Client: Which surface of the target does the binder cover? The target is stage VI sporulation protein F from Candidatus Epulonipiscium sp., possibly just one domain of it.

Target sequence: MSSSIDSLLQREEFQRMDRAKIDFIKKVATGMEGISDQEKLQYIMRMGTEMKQSGLKFTRQELALIIEALKSTLSPQQRKTFDMLVQMMEGMNR

Starting minibinder: SNILYLLLFLLFELYFDPKKIKKGVKAFKKKFKGPGWDELVEELEEAEEVAAEAEGLDEETFKKAKVAFFEALMKIMDKLEEEEQ

Consultant: It covers a largely hydrophobic, helical surface rich in methionine, leucine and isoleucine, mainly using its first and fourth helices. All structures and binding effects here are computational predictions that only experiments could confirm. Each mutant is compared with the parent, the best binder so far.

Client: What happens with p.Phe12Tyr in helix 1 and p.Phe70Ser in helix 4?

Consultant: The pair is predicted to be harmless, with no real gain, so the parent stays. Tyr12 reaches target Met45 and Met89, whereas phenylalanine only grazes Met89. Ser70 keeps target Leu41 but loses Ile44. The two effects may offset each other.

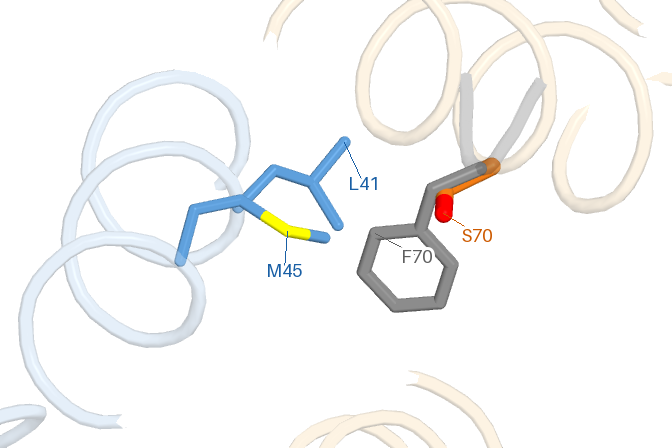
The p.Phe70Ser site near target Leu41 and Met45, with the old binder overlaid on the new pose, the old side chain gray, the new orange and target residues blue. Throughout, dashed lines are the polar contacts of just the one model drawn; only those that persist from model to model count as bonds in the text.

Client: And p.Asn2Ile with p.Tyr15Met, both in helix 1?

Consultant: This mutant is also predicted to be harmless and is not kept. Position 2 trades a hydrogen bond to target Lys40 for packing against Ala29, Met32 and Glu33, perhaps an even exchange. Met15 touches target Glu90, as tyrosine does.

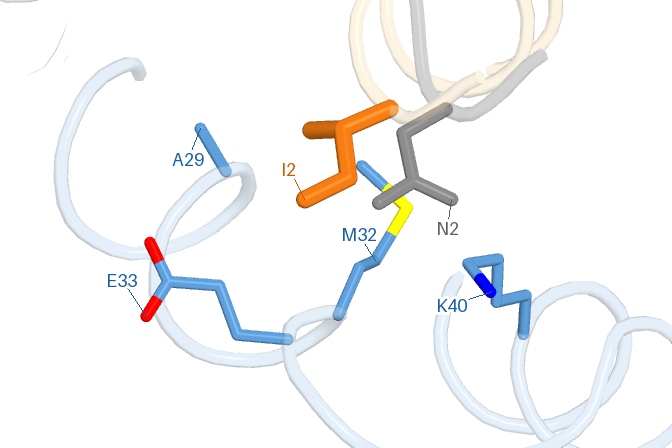
The p.Asn2Ile site with target Ala29, Met32, Glu33 and Lys40.

Client: How about p.Leu7His in helix 1 and p.Val67Thr in helix 4?

Consultant: Together they are predicted to be harmless, leaving the parent in place. His7 loses target Ile67 but keeps Leu70, Leu74 and Phe82. Its hydrogen bonds to the backbone of target Leu70 and Lys71 may pay for its polarity. Thr67, shaped like valine, still meets target Met45.

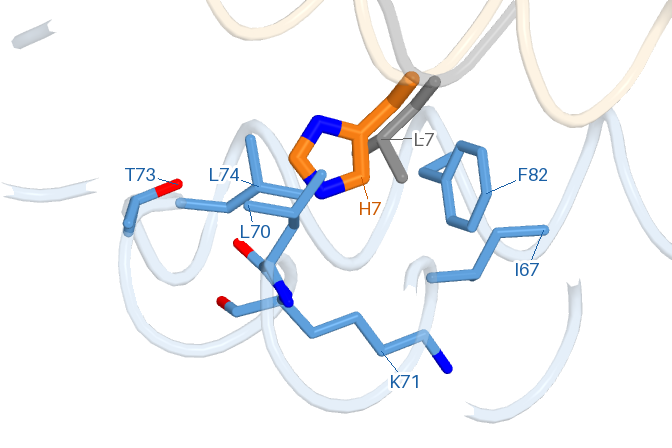
The p.Leu7His site with target Ile67, Leu70, Lys71, Leu74 and Phe82.

Client: What about p.Leu4Val in helix 1 and p.Leu44Phe in helix 3?

Consultant: That combination is predicted to be harmful and is dropped. The shorter Val4 hardly reaches target Leu74 and Gln78, which leucine rests against. Phe44 keeps target Met88, but binder Ile21 and Val25 lose their contacts, so its bulk may disturb helix 2.

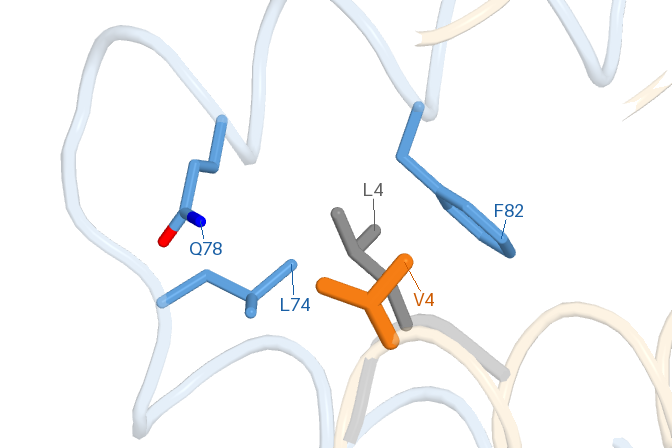
The p.Leu4Val site with target Leu74, Gln78 and Phe82.

Client: Take p.Leu11Phe in helix 1 with p.Glu81Asp in helix 4.

Consultant: They are predicted to be harmless, and the parent is unchanged. Phe11 keeps target Phe82, Val86 and Met89 and swaps Leu85 for Glu90, suggesting room for either large hydrophobic residue. Both acids at 81 merely brush target Gln78 and Thr81.

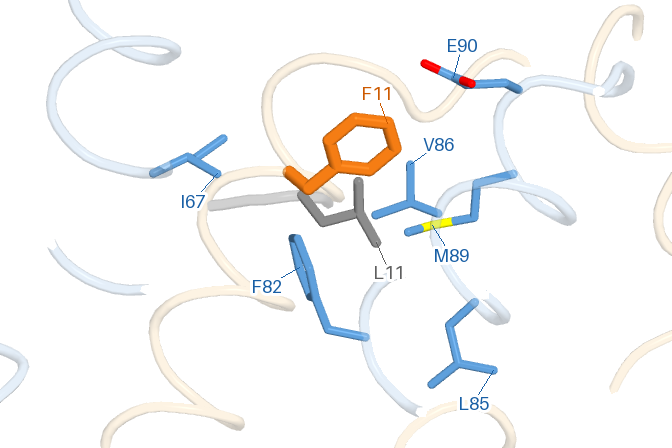
The p.Leu11Phe site with target Phe82, Leu85, Val86, Met89 and Glu90.

Client: What of p.Phe9Tyr in helix 1 and p.Ile21Met in helix 2?

Consultant: This mutant is predicted to be very helpful and becomes the parent. Tyr9 keeps target Ile44 and Gly48, gains Met45, and leaves Phe24, Val28 and Met47. Position 21 moves from target Met89 to Met92, where a long, flexible methionine may fit better than branched isoleucine. Either substitution could be responsible.

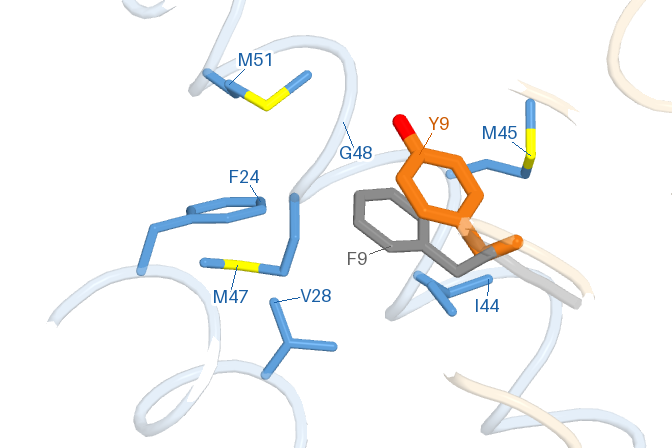
The p.Phe9Tyr site with target Phe24, Val28, Ile44, Met45, Met47 and Gly48.

Client: And p.Glu71Ala with p.Glu84Asn, both in helix 4?

Consultant: The pair is predicted to be helpful, and both are carried forward. Ala71 still touches target Leu41, without placing a charge beside that greasy side chain. Asn84 gives up a salt bridge to target Lys80 but stays against it and hydrogen-bonds to Thr81. Either change may contribute.

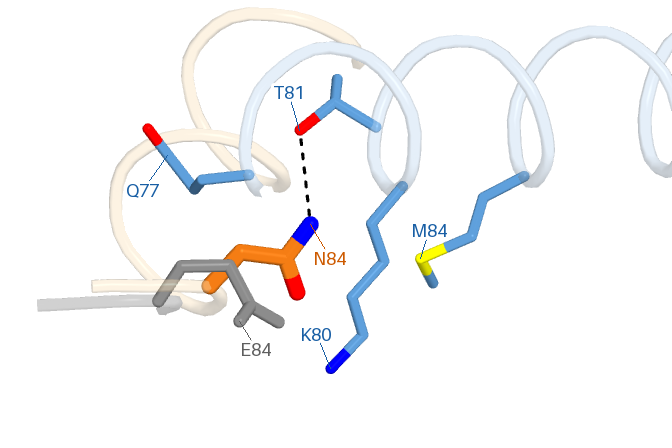
The p.Glu84Asn site with target Gln77, Lys80, Thr81 and Met84.

Client: What comes of p.Tyr9Phe and p.Glu13Gln in helix 1, plus p.Glu48Gln in helix 3?

Consultant: All together they are predicted to be helpful, giving a new parent. Phe9 exchanges target Met45 for Phe24 and Gly48, keeping Ile44. Gln13 lies against target Met51 instead of forming a salt bridge with Lys52. Position 48 has no lasting contact either way. Since tyrosine proves dispensable, Met21 may explain the earlier gain, though it is never changed alone.

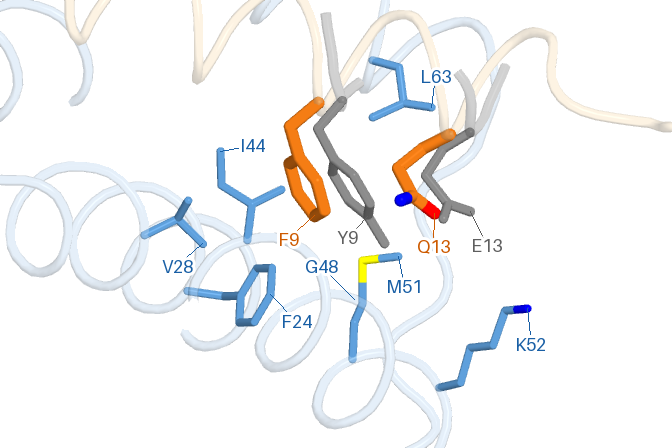
The p.Tyr9Phe and p.Glu13Gln sites with target Phe24, Ile44, Gly48, Met51 and Lys52.

Client: How does this parent take p.Asn2Ile with p.Asn84Glu?

Consultant: The mutant is predicted to be harmful and is set aside. Ile2 touches target Met32 and Glu33 but loses Met1 and the Lys40 hydrogen bond. Glu84 regains the salt bridge to target Lys80 while losing hydrogen bonds to Gln77 and Thr81. Ile2 is tolerated in an earlier mutant, so position 84 is the likelier cause.

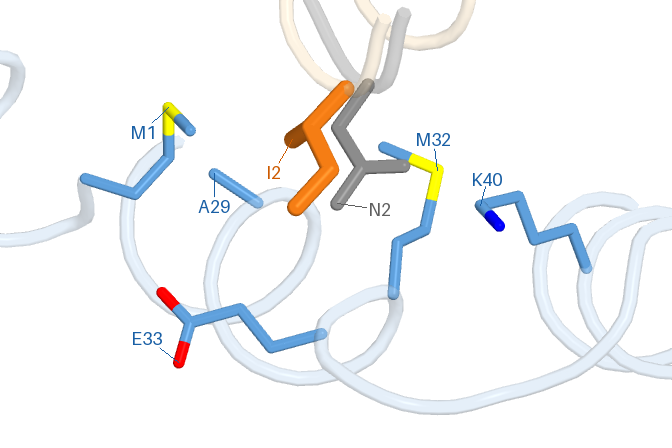
The p.Asn2Ile site with target Met1, Met32, Glu33 and Lys40.

Client: And p.Gln13Ser with p.Phe70Pro?

Consultant: These are predicted to be very harmful, so the parent stands. Ser13 scarcely reaches target Met51, and Pro70 keeps Leu41 and Met45 but loses Ile44. Serine at 70 loses that same contact in a tolerated mutant, so proline's disruption of helix 4 may matter more than the missing ring.

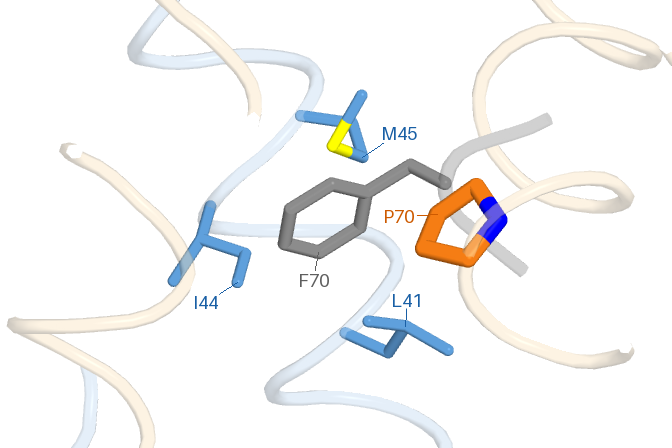
The p.Phe70Pro site with target Leu41, Ile44 and Met45.

Client: What about p.Tyr5Arg in helix 1 with p.Met21Leu?

Consultant: The pair is predicted to be strongly harmful and is discarded. Arg5 turns tyrosine's hydrogen bond with target Asp37 into a salt bridge, but brings a positive charge close to Lys40, which may repel it. Leu21 retains target Met89 and Met92, although nearby binder Phe28 loses Met92.

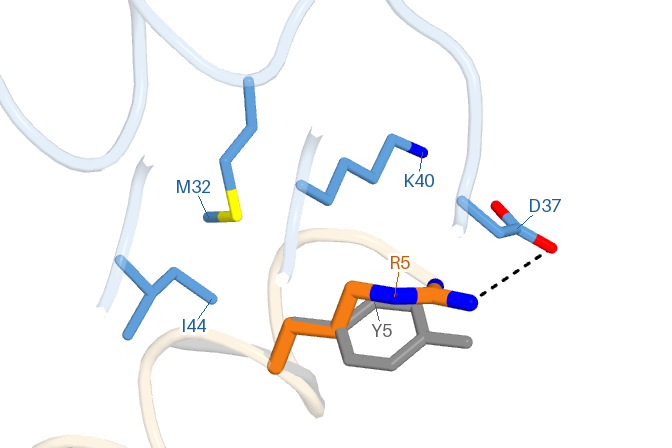
The p.Tyr5Arg site with target Met32, Asp37 and Lys40.

Client: Consider p.Leu7Tyr, p.Gln13Val and p.Asn84Gln.

Consultant: This mutant is predicted to be very harmful, and none is kept. Tyr7 holds target Ile67 and Phe82 but loses Leu70 and Leu74, perhaps being too large for a site that accepts histidine. Val13 loses target Met51. Gln84 still hydrogen-bonds to target Thr81 but no longer to Gln77.

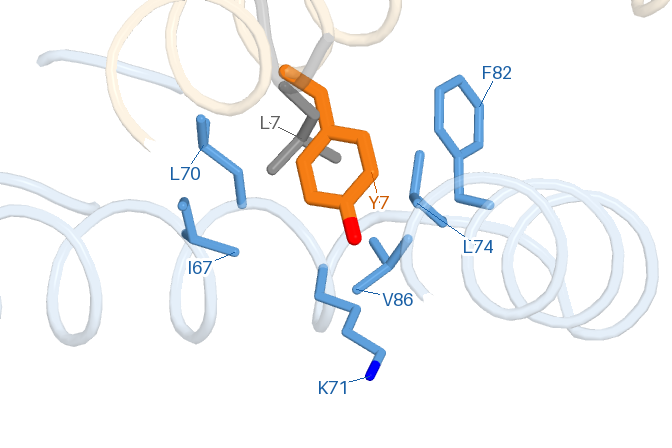
The p.Leu7Tyr site with target Ile67, Leu70, Leu74 and Phe82.

Client: What do p.Val67Ala and p.Leu80Val do in helix 4?

Consultant: They are predicted to be severely harmful, so the parent remains. Ala67 keeps target Met45 but loses Leu41. Val80 touches target Thr81 and Met84, giving up Leu85 and Met88. Both side chains shrink, probably leaving hydrophobic surface poorly covered.

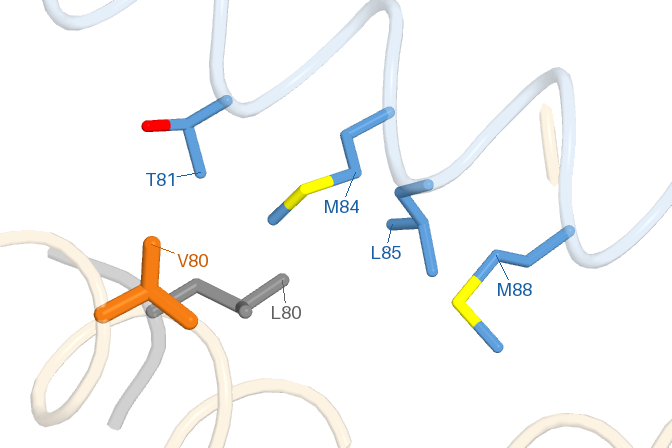
The p.Leu80Val site with target Thr81, Met84, Leu85 and Met88.

Client: And p.Phe9Arg with p.Asn84Gly?

Consultant: That pairing is predicted to be very harmful and is not adopted. Arg9 hydrogen-bonds to the backbone of target Ile44 and touches Met47, but leaves Phe24 and Gly48. A charge probably suits this nonpolar site poorly. Gly84 loses all of asparagine's steady contacts and may loosen the helix end.

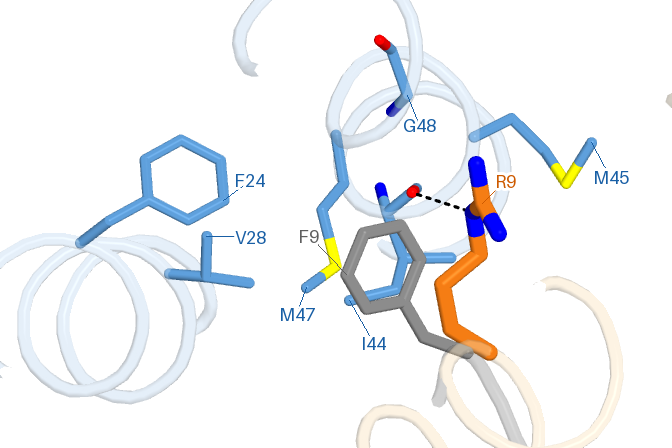
The p.Phe9Arg site with target Phe24, Ile44, Met47 and Gly48.

Client: How do p.Tyr15Phe, p.Ala71Glu and p.Asn84Glu fare?

Consultant: The mutant is predicted to be highly harmful, and the parent stays. Phe15 touches target Leu63 and Asn93 but loses Met89 and the hydrogen bonds to Glu90 and Asn93. Glu71 returns a charge beside target Leu41, and Glu84 only rests against Gln77. Those two reverse a helpful pair, so the missing hydroxyl cannot take all the blame.

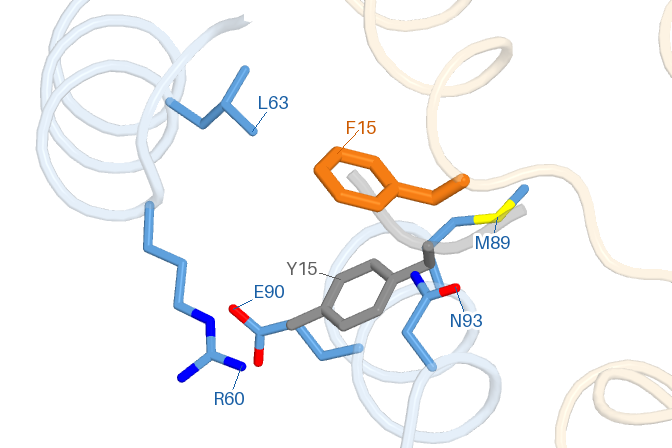
The p.Tyr15Phe site with target Leu63, Met89, Glu90 and Asn93.

Client: What about p.Ile3Phe and p.Leu10Ala in helix 1, with p.Gln85Ile at the binder's tail?

Consultant: They are predicted to be very harmful and are left behind. The binder shifts on the target. Phe3 leaves target Ile5, Leu70 and Leu74 for Ala29 and Met32, while Ala10 exchanges Ile66 and Ile67 for Ile44. Ile85 lacks even glutamine's slight touch on target Gln77. Enlarging one hydrophobic anchor and trimming another may unseat helix 1.

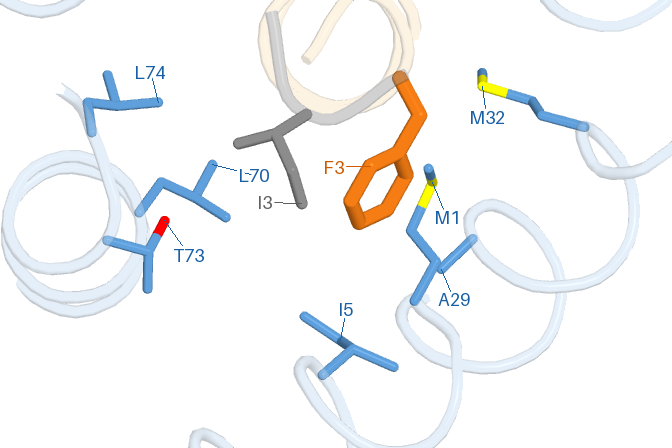
The p.Ile3Phe site with target Ile5, Ala29, Met32, Leu70 and Leu74.

Client: And p.Leu8Lys in helix 1 with p.Gln85Leu?

Consultant: This pair is predicted to be strongly harmful, so it goes no further. Lys8 still meets target Leu85, while the binder's new Leu85 only skims target Lys80 and Met84. Those contacts explain little, though a charge beside leucine may be costly, and binder Tyr5 loses its hydrogen bond to target Asp37.

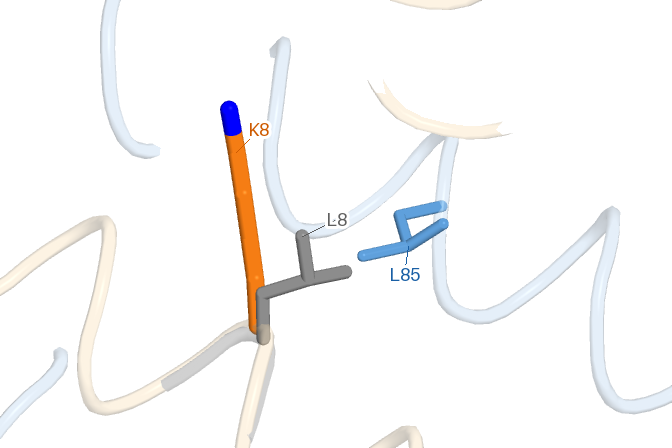
The p.Leu8Lys site with target Leu85.

Client: What happens with p.Leu8Ala and p.Glu81Pro?

Consultant: Both together are predicted to be very harmful, and the parent is retained. Ala8 largely withdraws from target Leu85, and Pro81 from target Thr81. Proline may also distort helix 4, so the cause is uncertain.

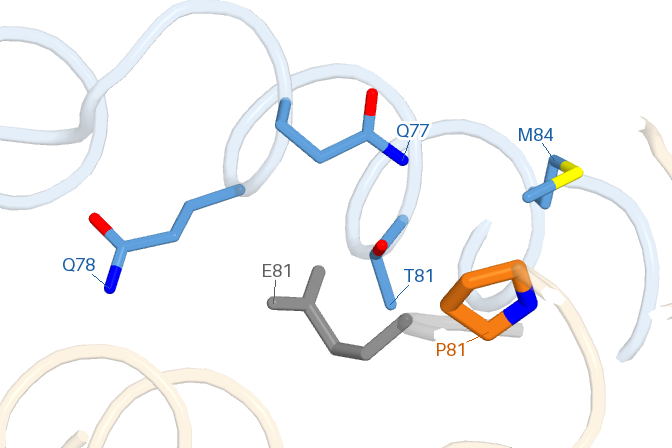
The p.Glu81Pro site with target Gln77, Gln78, Thr81 and Met84.

Client: Which design is best overall?

Consultant: The current parent, which differs from the start by p.Glu13Gln, p.Ile21Met, p.Glu48Gln, p.Glu71Ala and p.Glu84Asn. It is predicted to be far better than the starting binder, and its interface is modelled with confidence.

Final sequence: SNILYLLLFLLFQLYFDPKKMKKGVKAFKKKFKGPGWDELVEELEEAQEVAAEAEGLDEETFKKAKVAFFAALMKIMDKLEEENQ

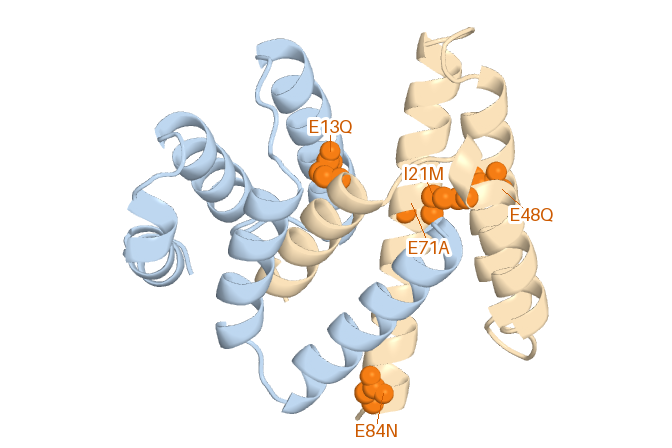
The whole final complex, with the target pale blue, the binder pale orange and side chains that differ from the start as orange spheres.

Client: So what does this target want from a binder?

Consultant: The predictions favor a hydrophobic first helix with well-matched side chains. Binder Ile3, Leu4, Leu7 and Leu10 cover the patch around target Ile67, Leu70 and Leu74. An aromatic at binder position 9 meets target Ile44, and binder Leu8 and Leu11 meet target Leu85. Binder Met21 and Leu80 extend the packing to target Met92 and Met88, while binder Val67 and Ala71 face target Leu41.

At the edges, they favor neutral polar groups: binder Tyr5 by target Asp37, Gln13 by target Met51, Tyr15 by target Glu90, and Asn84 by target Thr81. Salt bridges are no guarantee of improvement.

They argue against proline in helix 4, positive charges at binder positions 5, 8 and 9, shrinking the leucines at 4, 8, 10 and 80, and bulky rings at 3 and 7. Because every mutant combines substitutions, each of these preferences is an inference.